# Fitting a nanobody to a transposase surface

How can one binder cover exposed hydrophobic side chains while satisfying the charges around them? That was the problem posed by this largely helical site on a Rickettsiales protein containing a transposase InsH N-terminal domain. All structures and effects on binding described here were computed, with an interface score standing in for experiment.

Target sequence: MSEHQITMVSLDELVSTDHQYRRFKSLFNFKAVERELLVLETEANYKGYGTLRLFKCLLLQFMEDLSDRELECYLADSNAGKWFCDFALTKTTPDYSVFSKIRKKIGTNLLSKIFTNFGSVER

Starting nanobody (VHH): QLQLVESGGGLVQPGGSLRLSCEASGFISNVNIMGWYRQAPGKQRELVAFITRRRITIYADSVKGRFTISRDNAKNTVYLQMNSLRPEDTAIYYCAAGSKPGNRFLVYWGKGTPVTVSS

Computed backbone of the complex, before any changes:
């Protein structure tokens, strides 16, 4: 038996095909926010995790009702959370201070669309 | 199933104040996020403010410094204190709430409460 065999799996294979995050991610209109996130990243010279990935972290935060510190722990420990936010399985996930900083930079322009885009998921 | 009931709208003179309230009731799980949108005649519905159970707040630029959102988590009630009101704040104000009953995140809307700012 192949205990000594290296097995390569993707994060996508570690998340159940019927996981609730798959439905949310497929139905959320990320196109409505992607252009603005790119502009924000360019204007602020933001680097590291990327503004779209961090927006997904904030979206997950609202869905799961998490503080910034709880979100840090959740992303570090959850394959489904990493998958939703487009982290590779082995990528270091952000600490809590990153979330507060990006929330201030994103501001009202992008986060105002949360209710509108969530509503379209369940209509 | 959540139901949202707004109150506190009305007619006020420019520079005046109003306080809107919205209570979520029904089959209540935690209400993750609550907020206010508004729609003026002929315009698209726009965000005014929202707040999470963790007290994370977001405000539209047009209301920053004049409006304050708060919530009472025990009552699942959100408040919007509107100060220094202007004629351009005239709109129907809609309460919105996001909650995750079971495995689905759902958004609920109130029927709206009208606010008129006029001499």
């Amino acid at each position: 038996m192949s205990e000594h065999q290296i097995t390569m799996v993707s994060l996508d294979e570690l998340v159940s095909t019927d996981h609730q995050y798959r439905r949310f991610k497929s139905l959320f209109n990320f196109k409505a926010v992607e252009r603005e996130l790119l502009v924000l990243e360019t204007e602020a010279n933001y680097k590291g995790y990327g503004t779209l990935r961090l927006f997904k972290c904030l979206l997950l935060q609202f869905m799961e009702d998490l503080s910034d510190r709880e979100l840090e722990c959740y992303l570090a420990d959850s394959n489904a959370g990493k998958w939703f936010c487009d982290f590779a399985l082995t990528k270091t996930t952000p600490d809590y201070s990153v979330f507060s900083k990006i929330r201030k930079k994103i501001g009202t322009n992008l986060l105002s669309k949360i209710f509108t885009n969530f509503g379209s998921v369940e209509r | 199933q959540l139901q949202l009931v707004e109150s506190g709208g009305g007619l006020v003179q420019p520079g005046g104040s109003l306080r809107l309230s919205c209570e979520a009731s029904g089959f209540i799980s935690n209400v993750n996020i609550m907020g206010w949108y508004r729609q003026a005649p002929g315009k698209q519905r726009e965000l005014v403010a929202f707040i999470t159970r963790r007290r994370i707040t977001i405000y539209a630029d047009s209301v920053k410094g004049r409006f304050t959102i708060s919530r009472d988590n025990a009552k699942n009630t959100v408040y919007l204190q509107m100060n220094s009101l202007r004629p351009e704040d005239t709109a129907i104000y809609y309460c919105a709430a996001g909650s995750k009953p079971g495995n689905r995140f759902l958004v609920y809307w109130g029927k709206g409460t009208p606010v008129t700012v006029s001499s």

Numbering runs sequentially along each chain, not by an antibody scheme. In the starting model, the binder's three CDR loops and part of its framework covered target Phe62, Met63, Leu111, Phe115 and Phe118, while its basic side chains met target Glu64, Asp65 and Glu70. Each candidate was built on the baseline, the best design up to that point, and compared with it.

## 1. Phe50→Trp and Ile58→Leu

Two CDR2 swaps, Phe50→Trp and Ile58→Leu, gave a candidate far inferior by the score. Binder Phe50 had rested against target Phe62, Leu111 and Phe115, and Ile58 against target Arg103, Thr108 and Leu111. The new complex could not be modelled reliably, so crowding by the larger ring remained a guess, and neither swap could be blamed alone.

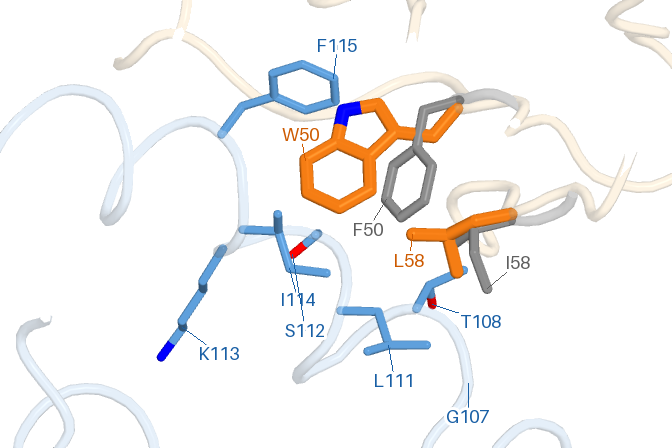
Phe50→Trp and Ile58→Leu laid onto the earlier pose, with old side chains gray, new ones orange, and target residues including Thr108, Leu111 and Phe115 blue. Each close-up shows one of several predicted models, with close polar atoms joined by dashes; the text follows the consensus of the predictions, so the two can differ.

## 2. Arg54→Lys

Arg54→Lys in CDR2 was superior by the score and entered the baseline. Arginine had formed salt bridges with target Asp65 and Glu70 and a hydrogen bond to the Asp65 backbone. Lysine kept that hydrogen bond and the Glu70 bridge, while exchanging the other bridge for packing against Asp65 and Ser67. Its smaller charged tip may have fitted this acidic loop more closely.

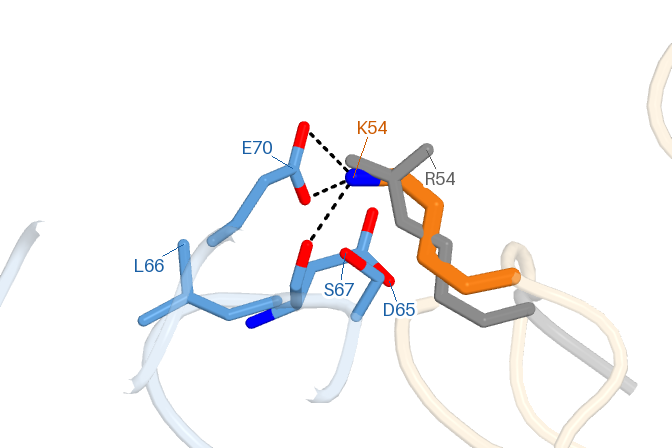
Arg54→Lys beside target Asp65, Leu66, Ser67 and Glu70.

## 3. Arg53→Lys and Phe105→Arg

Combining Arg53→Lys in CDR2 with Phe105→Arg in CDR3 proved far inferior by the score. Binder position 53 lost its salt bridge to target Asp65. Position 105 left target Phe24, Met63 and Phe118 to pair with Glu122. The new ion pair probably could not repay the lost hydrophobic packing, although the two swaps were not separated.

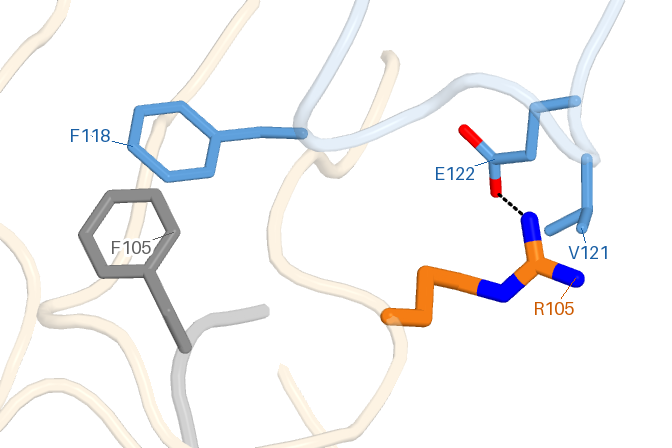
Phe105→Arg near target Phe118, Val121 and Glu122, with the old binder laid onto the new pose.

## 4. Asn32→Tyr

With Asn32→Tyr in CDR1, the score judged the candidate far inferior. Asparagine had hydrogen-bonded to the backbone of target Phe62 and Met63, whereas tyrosine retained only the contact with Asp65. Binder Phe50 also lost touch with target Phe115. A short amide apparently met the main chain at a distance that a long aromatic side chain could not match.

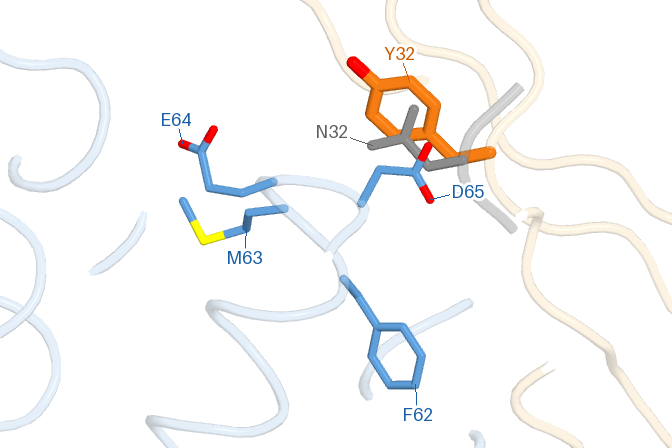
Asn32→Tyr alongside target Phe62, Met63, Glu64 and Asp65.

## 5. Ile33→Tyr

The CDR1 swap Ile33→Tyr was inferior by a wide margin. Both side chains touched target Phe62 and Phe115, but binder Tyr37 and Ala96 now lost Phe115, and binder Lys100 lost its hydrogen bond to target Gln20. The added bulk may have preserved local contacts while holding the neighbours away.

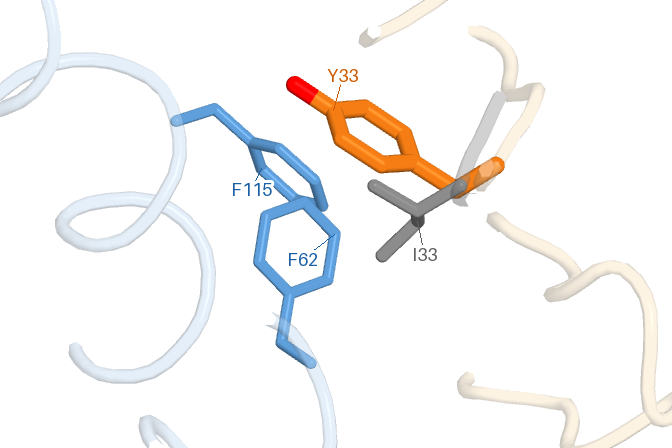
Ile33→Tyr with target Phe62 and Phe115.

## 6. Phe105→Asn

Phe105→Asn came out inferior by the score. Asparagine still reached target Phe118 but gave up Phe24 and Met63, and the hydrogen bonds from binder Tyr37 to the target Ser112 backbone and from Lys100 to target Gln20 disappeared. A small polar group was presumably a poor cover for this hydrophobic patch.

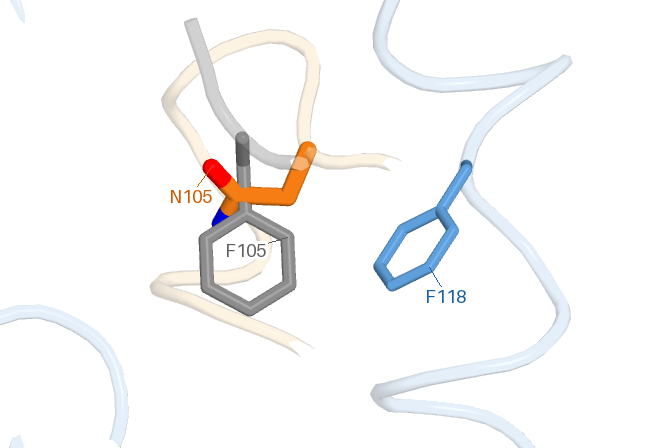
Phe105→Asn near target Phe118, with the old binder laid onto the new pose.

## 7. Lys100→Val and Asn103→His

The CDR3 pair Lys100→Val and Asn103→His scored as inferior to the baseline. Lysine had supplied a hydrogen bond to target Gln20, packing against Phe24 and a salt bridge to Glu64; valine touched only Met63. Histidine settled against target Gln20, which asparagine had merely grazed. Losing lysine's polar interactions was a plausible cause, though it was not tested alone.

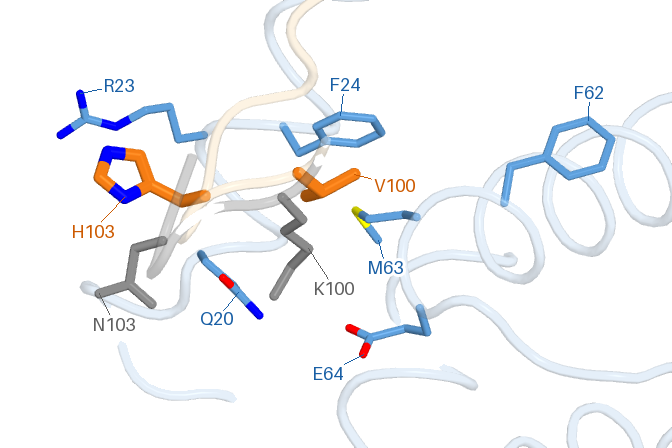
Lys100→Val and Asn103→His among target Gln20, Arg23, Phe24, Met63 and Glu64.

## 8. Ile56→Tyr and Ala97→Trp

Ile56→Tyr in CDR2, together with Ala97→Trp in CDR3, was far inferior by the score. Isoleucine had lain against target Arg103, and alanine had only brushed target Phe115. Two large rings may have been too much to accommodate, but no dependable binding arrangement emerged to show it.

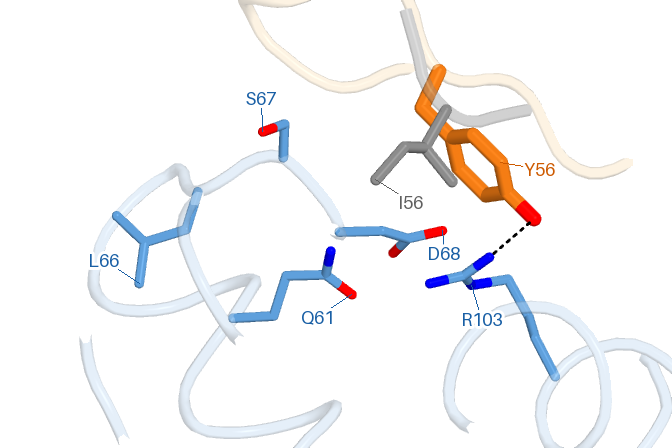
Ile56→Tyr near target Gln61, Leu66, Ser67, Asp68 and Arg103.

## 9. Phe105→Ile

Phe105→Ile left the candidate far inferior by the score. Like asparagine, isoleucine kept target Phe118 and lost Phe24 and Met63. Binder Asn32 and Tyr37 also lost hydrogen bonds to the target backbone at Met63 and Ser112, respectively. Hydrophobicity alone thus seemed insufficient here, and the reach or flat face of a ring probably mattered.

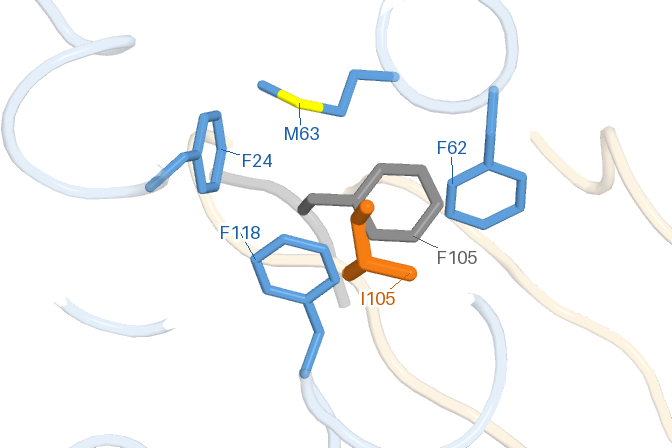
Phe105→Ile with target Phe24, Phe62, Met63 and Phe118.

## 10. Gly98→Met

A candidate carrying Gly98→Met in CDR3 was far inferior by the score. Glycine had scarcely met target Phe115, whereas methionine contacted Ile114, Phe115 and Phe118. However, binder Asn32 lost its hydrogen bond to the target Phe62 backbone, and Lys100 its bond to target Gln20. Filling space in one place may have disturbed more valuable interactions elsewhere.

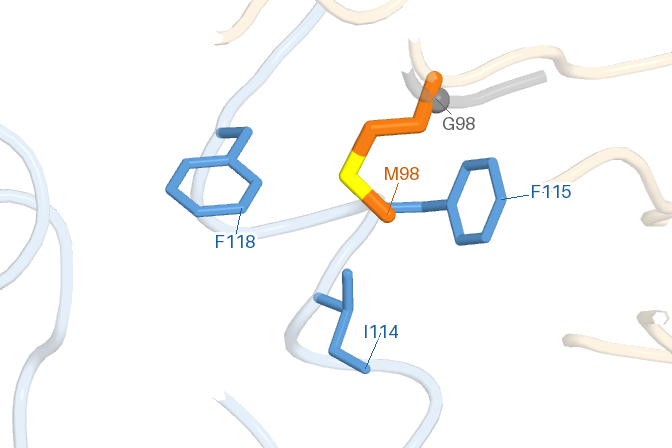
Gly98→Met beside target Ile114, Phe115 and Phe118.

## 11. Asn30→Arg and Phe105→Trp

Asn30→Arg in CDR1 and Phe105→Trp in CDR3 were jointly superior by the score, and both were carried forward. Binder position 30, previously without a stable partner, formed a salt bridge with target Asp65. Tryptophan kept target Met63 and Phe118, though not Phe24, and binder Lys100 gained contact with Met63. Either the added charge or the broader ring could have produced the gain.

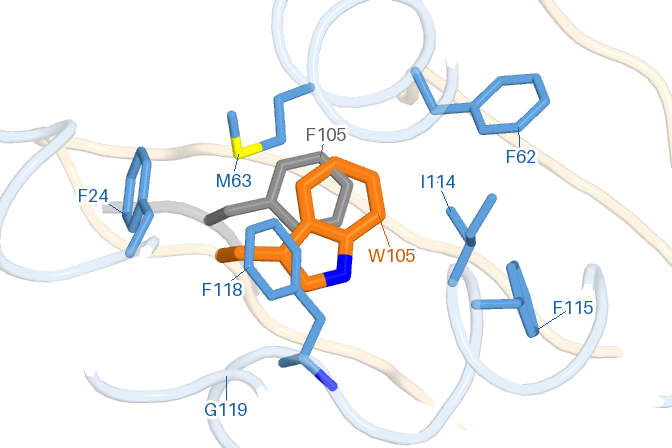
Phe105→Trp among target Phe24, Phe62, Met63, Phe115 and Phe118.

## 12. Val107→Ile

Val107→Ile in CDR3 was inferior by the score to the new baseline. Isoleucine preserved the contact with target Phe115 and added main-chain hydrogen bonds to Gly119 and Val121, while binder Trp109 reached target Arg123. These contacts did not explain the result: more interactions need not mean stronger predicted binding.

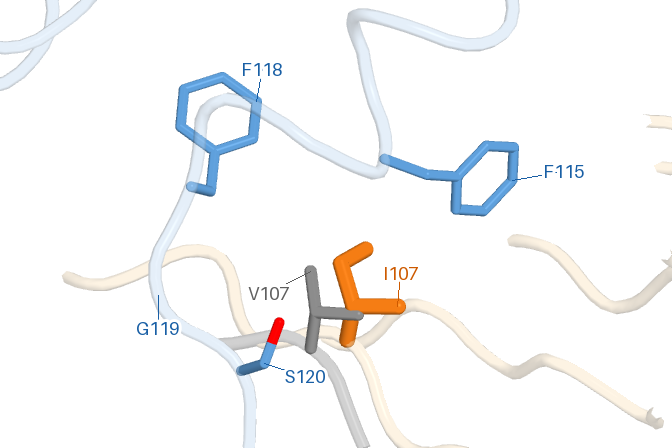
Val107→Ile near target Phe115, Phe118, Gly119 and Ser120.

## 13. Thr52→Val

For Thr52→Val in CDR2, the score was far inferior. Threonine had leaned on target Phe62, and the valine candidate could not be placed on the target with confidence. Since the two side chains are nearly the same shape, the hydroxyl may have supported the binder's own loop, but the contacts offered no evidence for this.

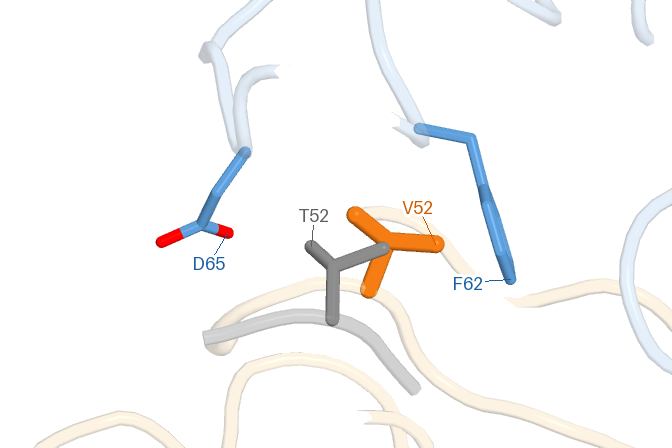
Thr52→Val with target Phe62 and Asp65.

## 14. Trp105→Leu

Trp105→Leu produced a candidate far inferior by the score. Leucine held on to target Phe118 but lost Met63. As with arginine, asparagine and isoleucine, a nonaromatic side chain failed to touch both, suggesting that this position needed a ring to span them.

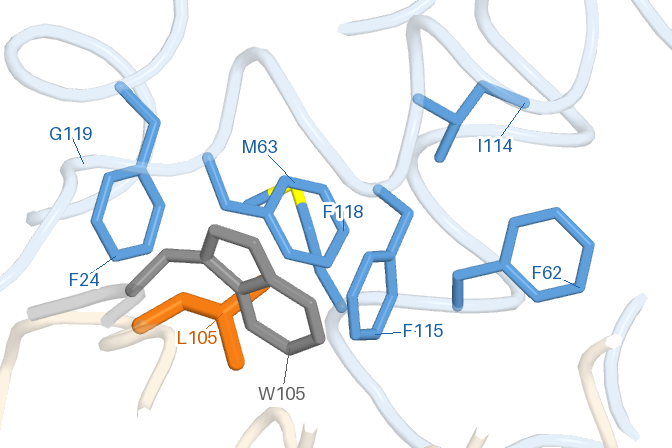
Trp105→Leu among target Phe24, Phe62, Met63, Phe115 and Phe118.

## 15. Lys54→His

The swap Lys54→His proved inferior by the score. Histidine maintained the hydrogen bond to the target Asp65 backbone and lay against Leu66 and Ser67, but the Glu70 salt bridge vanished. Shorter and mostly uncharged at neutral pH, it was probably a poorer partner for that acid than either lysine or arginine.

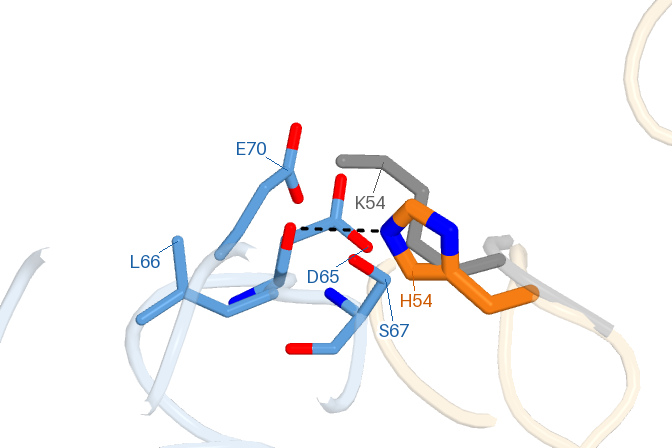
Lys54→His beside target Asp65, Leu66, Ser67 and Glu70.

## 16. Ile58→Glu

With Ile58→Glu in CDR2, the candidate was superior by the score and became the baseline. Isoleucine had touched target Arg103 and Leu111; glutamate lay against Arg103 and Lys104. An acid plausibly suited these basic neighbours, although no salt bridge was seen. Elsewhere, binder Asn32 regained contact with target Asp65, and the backbone of binder Asn103 hydrogen-bonded to target Arg23.

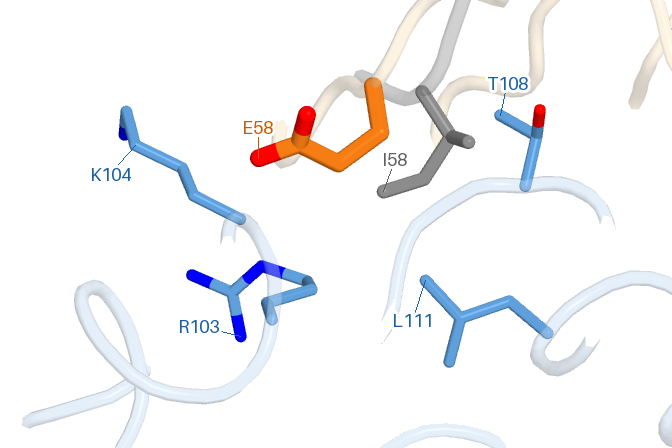
Ile58→Glu near target Arg103, Lys104, Thr108 and Leu111.

## The resulting design and its lessons

The best design carried Asn30→Arg, Arg54→Lys, Ile58→Glu and Phe105→Trp. It was far superior to the start by the score, and its interface was predicted with confidence.

Final nanobody: QLQLVESGGGLVQPGGSLRLSCEASGFISRVNIMGWYRQAPGKQRELVAFITRKRITEYADSVKGRFTISRDNAKNTVYLQMNSLRPEDTAIYYCAAGSKPGNRWLVYWGKGTPVTVSS

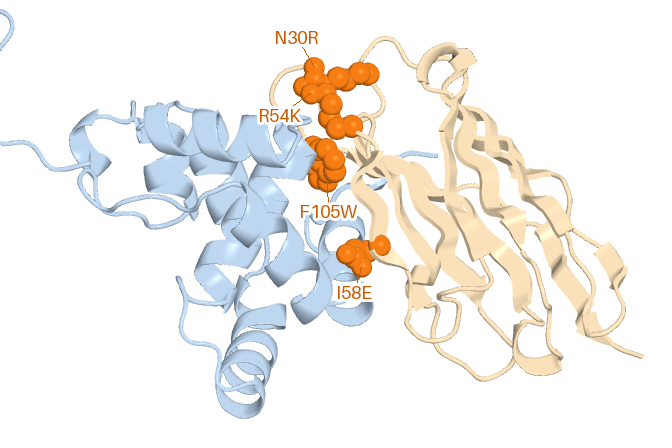
The whole final complex, with the target pale blue, the binder pale orange, and side chains that differ from the start as orange spheres.

At the hydrophobic centre, the predictions favored an aromatic residue at binder position 105, spanning target Met63 and Phe118. Binder Ile33, Tyr37, Phe50 and Val107 covered the adjoining surface of target Phe62, Leu111 and Phe115. Small residues were preferred nearby: Asn32 with its hydrogen bonds to the target backbone, Thr52 and Gly98.

Around that centre, the predictions favored complementary charge. Binder Arg30 and Arg53 paired with target Asp65, Lys54 with target Glu70, and Lys100 with target Glu64, while Glu58 faced target Arg103 and Lys104. Of these binder positions, only 54 and 58 were tested singly.

The swaps to avoid, by the same predictions, were those that removed the ring at binder position 105, gave up the salt bridges to target Glu64 or Glu70, or added bulk at binder positions 32, 33, 98 or 107, even when that bulk brought new contacts.